Antibody Fv variants against a Planctomycetaceae DUF2283 domain-containing protein

Target sequence: MKFVRYNDQVAVIVKSGQELLAENPGSDLDNHLGLWFGEVNEAGRPIVYTIPEEHVDAAETVSPIYQH

Starting Fv: VH: QVQLQESGPGLVKPSETLSLTCTVSGGSISSSDYYWGWIRQPPGKGLEWIGSIDYKGTANYNPSLKSRVTISVDTSKNQFSLKMNSMTAADTAVYYCARQPKIFVNTDDNQWIRFVDYWGQGTLVTVSS VL: QSALTQPPSVSGAPGQRVAISCTGSSAYFGDGIFVHWYQQLPRTAPKLLIYGLRRRPSGVPDRFSGSQSGTSASLVITGLQPEDEADYFCQSYENSTKVSVFGTGTKVTVL

Predicted starting complex, target first:
């Protein structure tokens, strides 16, 4: 898994820009990443935020799953 | 670091047009990543979103104000503006400019979220005879 | 008339837990439709406190947390501090109309 940091919070990259664009044709999401910060919705499915790739930084080792 | 600064008159006569400008510094208004918004707050009251615009000039407005509001963008000056016609005493408020990231949330139903990550300091506009 | 309703005020002693509700129509709550929260200290501009379901921007302490279920959202402040005395607003975005709406606001008083 690849970890990145957005606003000092660690996330896992779960979607590429190509995947985001394919799921949303005509969007400009190809320069974005789908980020997971360890949150799930009421149905237990991951909440994935799209963030421009240029707004994230490399992260090293800490899993975001423990964010509370 | 992005900063937003409102400028314009602090006093407007009833029935006249308010014209405000927001100058963006420490970042580019020409980014496809953001909407640029106007929000107001009457003294001692809550917040009301007026409208937002992107760098291409695509604007969305509060339906209750849409008939008298125009938001525009000037990318060459790194600025966006608010015009509000037919001002009344009820329009007396602090006016804020705002930056709103474009974030798409992917779960069961893919949805846009729109929050304000940076606010201007606000400018008081008084409507008085 | 706000589409999002908050209690006008809540209070607590230092160290206590307070919760602020935000309720409204289903257009402003749902899967992927989240309520965001702002803190407004006296005579200052609002500041983003929570975005999305539970995301905190840099510099916001973890004693602030958000939750959402059905047509209701809640901001919880644990370990209440004197500097938390402020107005708090929720905000949502309705995708089909592209309208942003703020809640009615809640004044938090620290006793």

The site centres on the target strand from I47 to P52, flanked by the loop around E39 to R45, the N-terminal residues Y6 to Q9, and helical H55. In the starting design, heavy-chain CDR-H3 runs along this strand and pairs with the backbone of V48 and T50. Light-chain CDR-L2 meets Q9, F37, E39, I47 and Y49, while CDR-H1 lies over P52 and H55.

Binder residues are prefixed HC (heavy chain) or LC (light chain) and numbered sequentially along each chain; unprefixed residues are the target's. Each variant is compared with the parent, the best design up to that point. All structures and binding outcomes here are predictions, with no experimental affinity data behind them.

1. Grafting HC N110T onto the parent leaves its predicted grip on the target about the same. The CDR-H3 asparagine only grazes N24, and the shorter threonine makes no lasting contact. Elsewhere, LC Y51 gains contact with Y6, while HC I103 loses Y49 and LC R54 loses its backbone hydrogen bond to E39. Position HC 110 appears peripheral, and the parent is kept.

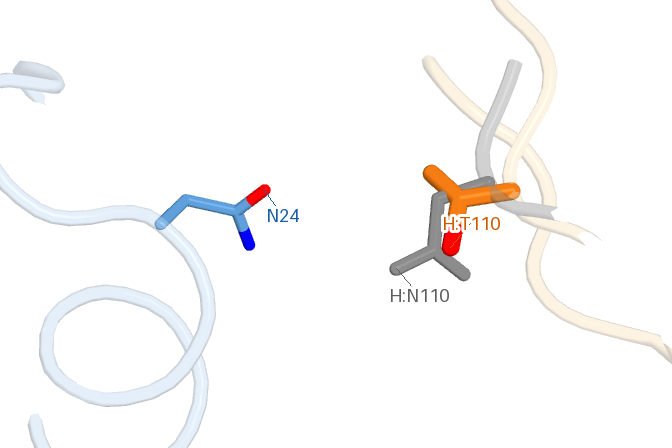
HC N110T near target N24, with the old side chain in gray, the new one in orange and target residues in blue. Dashes in these pictures mark polar contacts in a single prediction; a bond that most other predictions lack is treated as absent in the text.

2. Computed for HC F104L: tighter binding to the target. The phenylalanine in CDR-H3 rests against N24, L29 and T50, and its backbone hydrogen-bonds to T50. Leucine keeps the hydrogen bonds and side-chain contact at T50 but gives up N24 and L29. A smaller hydrophobic group may sit more comfortably beside the paired strand, although the contacts alone do not explain the gain. This variant becomes the parent.

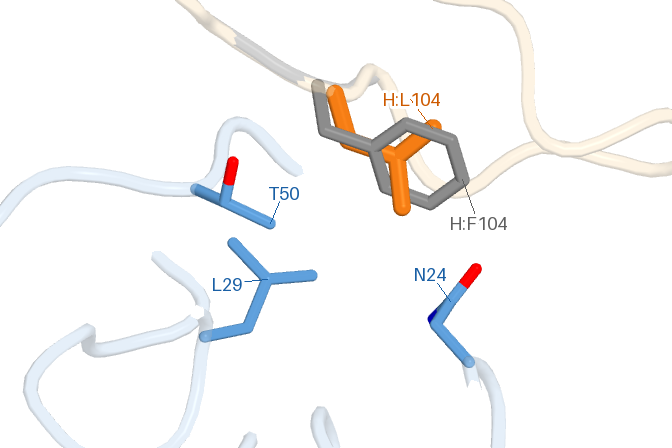
HC F104L with target N24, L29 and T50.

3. With HC L104H, the modelled complex seems much more loosely bound. Histidine retains the main-chain pairing with T50 but loses leucine's other hydrogen bond and its packing there. Further along the loop, HC T107 lets go of I47 and HC D108 no longer lies against R45. A polar ring probably suits this spot less well than either hydrophobic side chain, unsettling the neighbouring stretch of CDR-H3. Leucine stays.

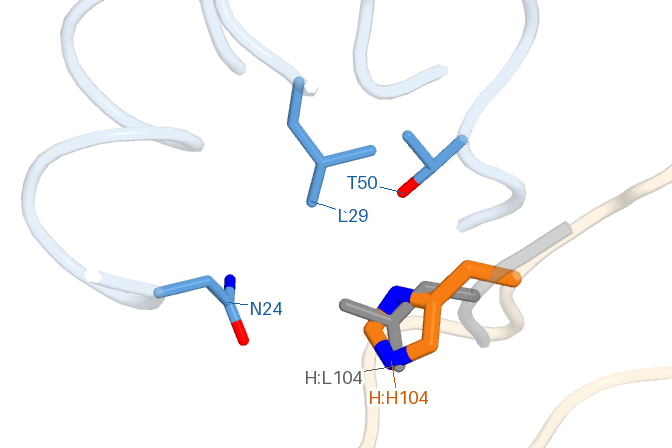
HC L104H beside target N24, L29 and T50.

4. The predicted interaction between the target and the LC L53I variant suffers badly. In CDR-L2, leucine sits against I47 and makes a backbone hydrogen bond to Y49; isoleucine does neither. LC G52 picks up a bond to Y49 and LC R54 leans on E39, but LC R55 loses its contact with Y49 and LC D31 its bond to N41. The two side chains are equally large, so the likely problem is shape: isoleucine branches next to the backbone and may displace the loop. The substitution is dropped.

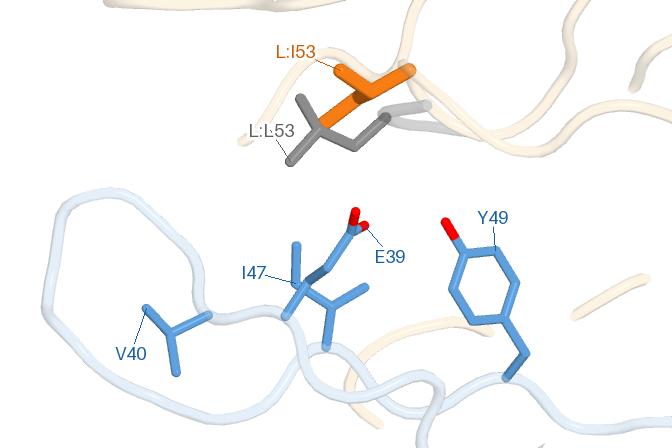
LC L53I among target E39, V40, I47 and Y49.

5. If HC Y34F and HC I103V are made together, binding to the target is predicted to be poorer. In CDR-H1, phenylalanine rests against H55 just as tyrosine does. In CDR-H3, valine still touches Y49 but lacks isoleucine's contact with I51. Reduced hydrophobic coverage is a plausible cause, though the missing tyrosine hydroxyl cannot be ruled out. Neither substitution is kept.

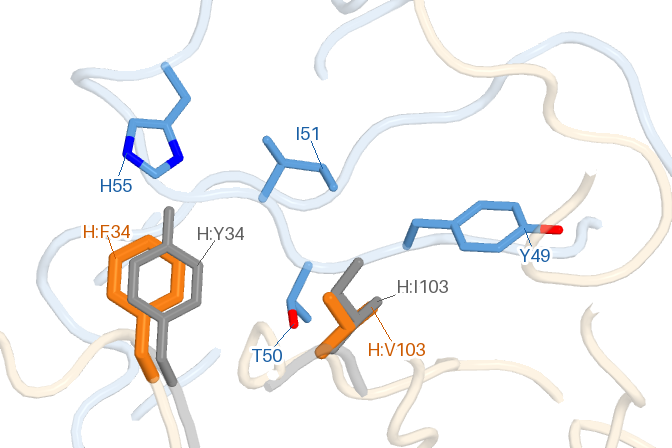
HC I103V and HC Y34F with target Y49, T50, I51 and H55.

6. Grafting HC N106I onto the parent improves its predicted grip on the target. In the parent, this CDR-H3 asparagine hydrogen-bonds to E23 and touches V48. Isoleucine lies against K15 instead, preserving the backbone pairing with V48. A hydrogen bond to N41 also passes from LC D31 to HC D108. An exposed polar bond may be worth less here than covering the aliphatic part of the lysine, and beta-branched residues generally suit extended strands. The variant is the new parent.

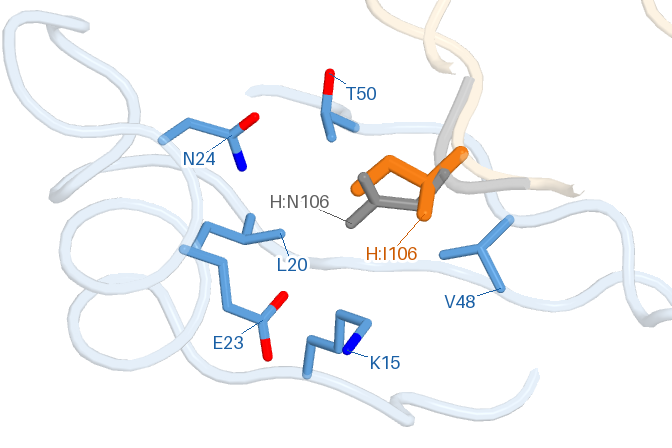
HC N106I amid target K15, L20, E23, N24, V48 and T50.

7. Computed for HC P101Y together with LC G32S: tighter binding to the target. The CDR-H3 proline has no persistent contact, whereas tyrosine lies against P52 and H55 and hydrogen-bonds to Y6 and H55. Position LC 32, in CDR-L1, stays clear of the target either way. HC S32 gains a hydrogen bond to D28, HC D33 gains one to H32, and HC I103 reaches T50, while HC D108 loses its bond to N41. Tyrosine, offering both a ring and a hydroxyl, is the likelier contributor, but it is not tested alone. Both substitutions pass into the parent.

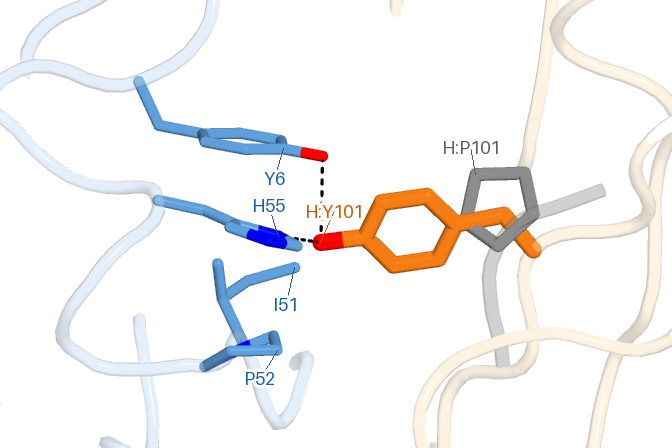
HC P101Y with target Y6, I51, P52 and H55.

8. With LC R54K, the modelled complex seems about as tightly bound. The CDR-L2 arginine forms a salt bridge with E39, which lysine only brushes. That bridge appears dispensable, perhaps because the positive charge remains and neighbouring LC R55 also pairs with E39. The parent is unchanged.

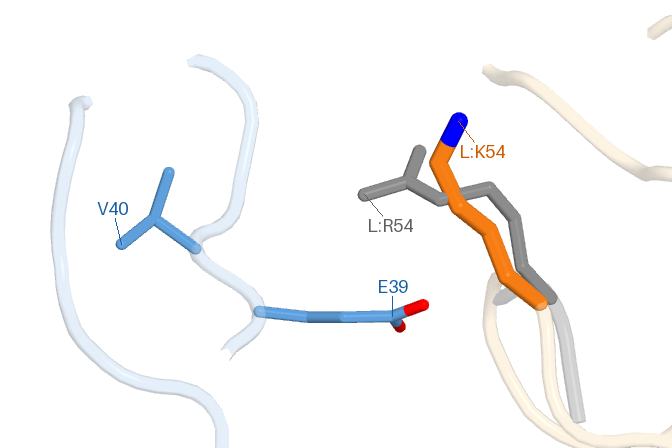
LC R54K near target E39 and V40.

9. The predicted interaction between the target and the variant carrying HC I103Q and LC R55I suffers. At HC 103, glutamine touches T50 and hydrogen-bonds to its backbone but abandons Y49 and I51. At LC 55, isoleucine keeps F37 and Y49 and adds Y6, yet cannot reproduce arginine's hydrogen bond to Q9 or salt bridge with E39. LC Y51 and LC R56 gain bonds to Y6 and Q9 respectively, while HC D33 moves away from H32, P52 and the like-charged E54. Either the lost hydrophobic contact or the lost charge pairing could be responsible. Both substitutions are discarded.

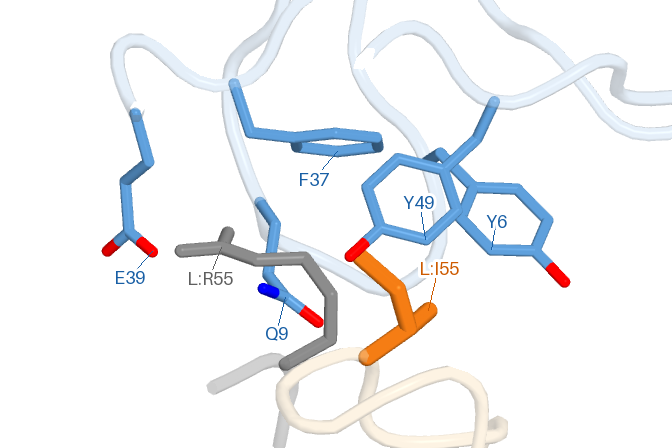
LC R55I with target Y6, Q9, F37, E39 and Y49.

10. If HC L104F and HC T107G are made, predicted binding to the target is comparable. Phenylalanine regains N24 and L29 and keeps the T50 contacts. Glycine gives up threonine's contact with I47 and merely skims N41, R45 and P46. HC D33 loses its bond to H32, HC I103 its contact with T50, and HC I106 its packing against V48. Phenylalanine is evidently tolerated in this setting, although the two effects cannot be separated. The parent stands.

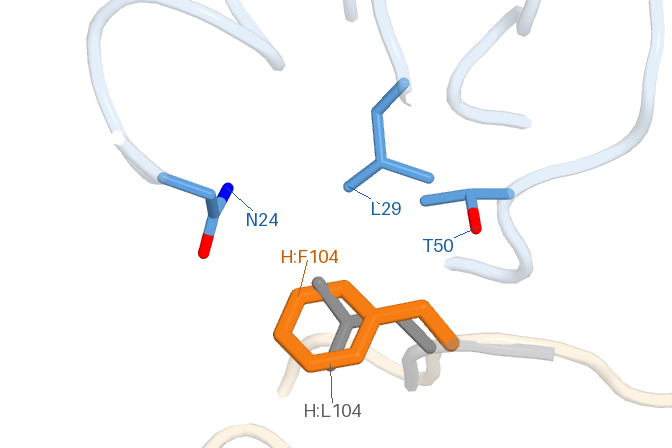
HC L104F alongside target N24, L29 and T50.

11. Grafting LC R56S onto the parent leaves its predicted grip essentially unchanged. Both arginine and serine make only glancing contact with N7 and Q9, so neither length nor charge seems to matter much at this edge of CDR-L2. The substitution is not carried forward.

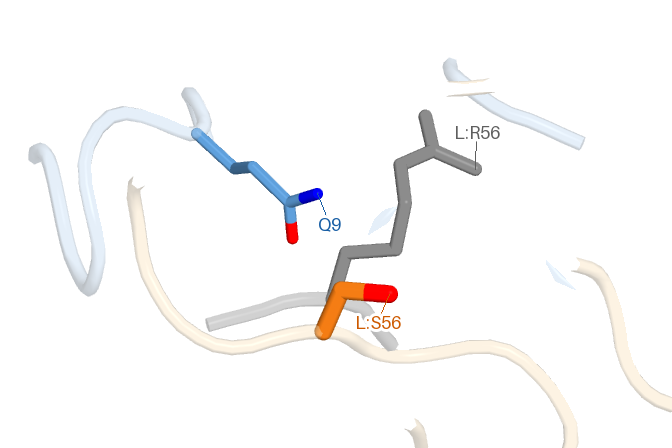
LC R56S near target Q9.

12. Computed for HC T107Y: weaker binding to the target. Tyrosine keeps threonine's contact with I47 and adds N41. Elsewhere, HC D108 hydrogen-bonds to N41, HC N110 to N24, and LC S58 touches N7. However, HC Y101 loses its bond to Y6, HC I103 leaves T50 and HC D108 no longer rests on R45. The bulky ring may shift CDR-H3, trading central contacts for peripheral ones. Threonine is retained.

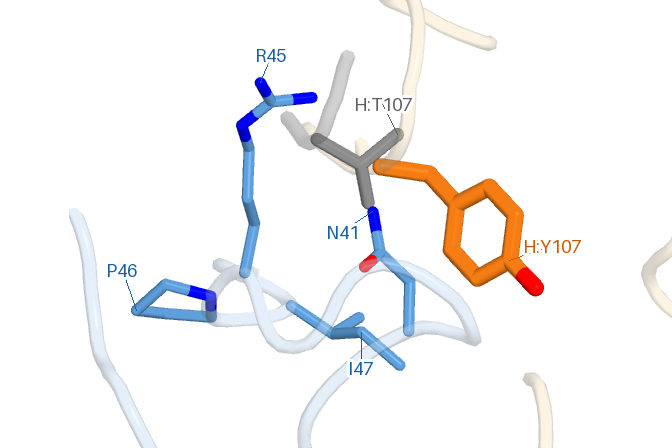
HC T107Y with target N41, R45, P46 and I47.

13. With HC I103F and LC F34L, the modelled complex seems far more loosely bound. Phenylalanine at HC 103 keeps Y49 and I51 but exchanges T50 for Y6, and HC Y101 loses its hydrogen bond to Y6. In CDR-L1, leucine touches Y49 instead of I47, where the original ring sits, and LC D31 gains packing against N41. Crowding near Y6 and uncovering I47 are both plausible causes. Neither substitution is kept.

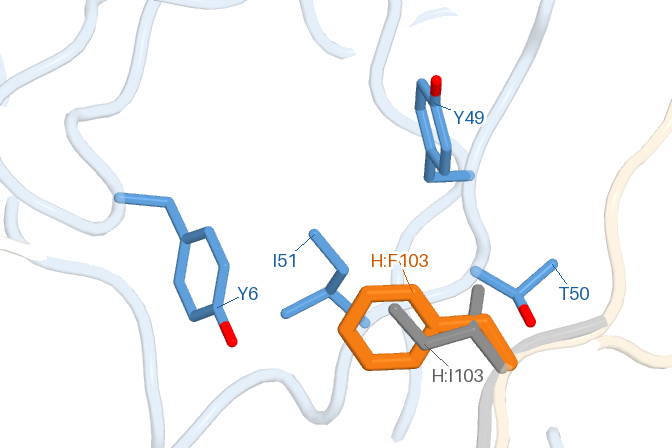
HC I103F among target Y6, Y49, T50 and I51.

14. The predicted interaction between the target and the LC D31E variant is essentially unaffected. This CDR-L1 position hydrogen-bonds to N41 through its backbone in both cases, which probably explains why a longer acidic side chain makes little difference. The parent remains as it is.

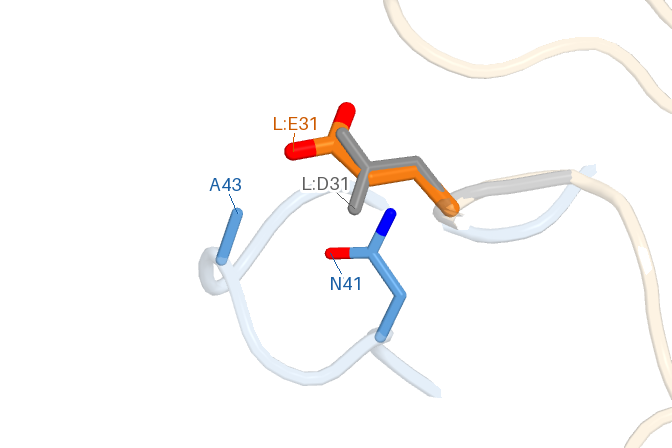
LC D31E near target N41 and A43.

15. If LC D31G and LC R55T are made, binding to the target is expected to be poorer. Glycine loses the backbone bond to N41. Threonine only grazes Y49, forfeiting arginine's contacts with Q9, F37 and E39. HC D108 gains a bond to N41 and LC L53 touches E39, but HC Y101 and LC Y51 lose their Y6 contacts and HC I106 its packing against V48. Removing the arginine looks like the greater cost, though glycine's flexibility may contribute. The variant is set aside.

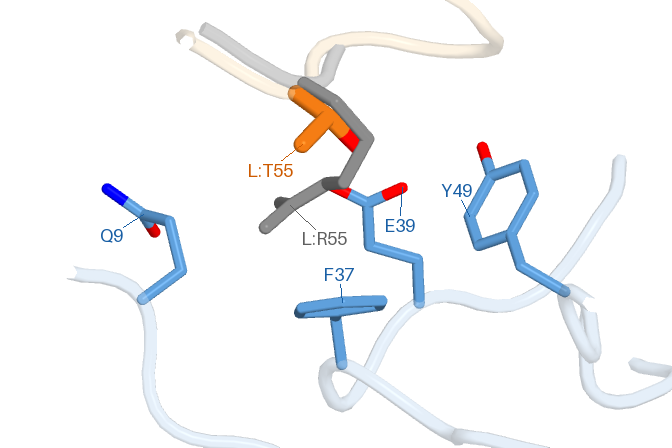
LC R55T with target Q9, F37, E39 and Y49.

The best design overall is variant 7, which carries HC P101Y, HC F104L, HC N106I and LC G32S. It is predicted to bind far better than the starting Fv, with a confidently modelled interface.

Final Fv: VH: QVQLQESGPGLVKPSETLSLTCTVSGGSISSSDYYWGWIRQPPGKGLEWIGSIDYKGTANYNPSLKSRVTISVDTSKNQFSLKMNSMTAADTAVYYCARQYKILVITDDNQWIRFVDYWGQGTLVTVSS VL: QSALTQPPSVSGAPGQRVAISCTGSSAYFGDSIFVHWYQQLPRTAPKLLIYGLRRRPSGVPDRFSGSQSGTSASLVITGLQPEDEADYFCQSYENSTKVSVFGTGTKVTVL

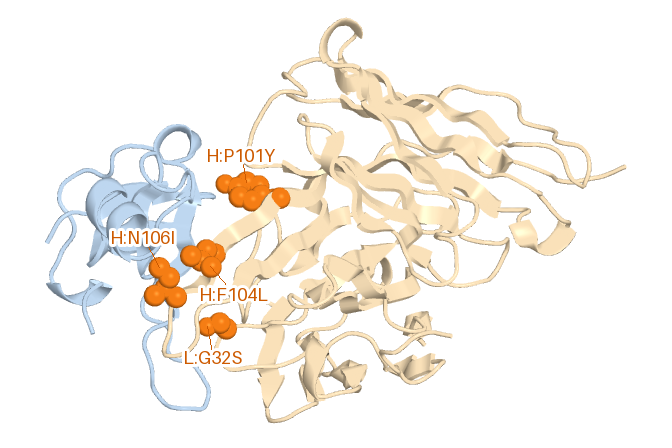
The whole final complex, with the target in pale blue, the binder in pale orange and side chains that differ from the start as orange spheres.

For this target, the predictions favor a CDR-H3 that pairs its backbone with V48 and T50 and covers the strand with medium-sized hydrophobic side chains: isoleucine at HC 103, leucine at HC 104 (phenylalanine is also tolerated) and isoleucine at HC 106. The favored design adds tyrosine at HC 101 to bridge Y6, P52 and H55, and keeps a small residue at HC 107. On the light chain, they favor leucine at LC 53 and probably phenylalanine at LC 34 against I47, plus arginine at LC 55, whose long stem lies against F37 and Y49 while its charged tip reaches Q9 and E39.

HC 110, LC 31, LC 54 and LC 56 accept the single substitutions tried without predicted gain. The clearest things to avoid are histidine at HC 104, isoleucine at LC 53 and tyrosine at HC 107. Every variant replacing HC I103 or LC R55 is also predicted to bind more weakly, although each carries a second substitution.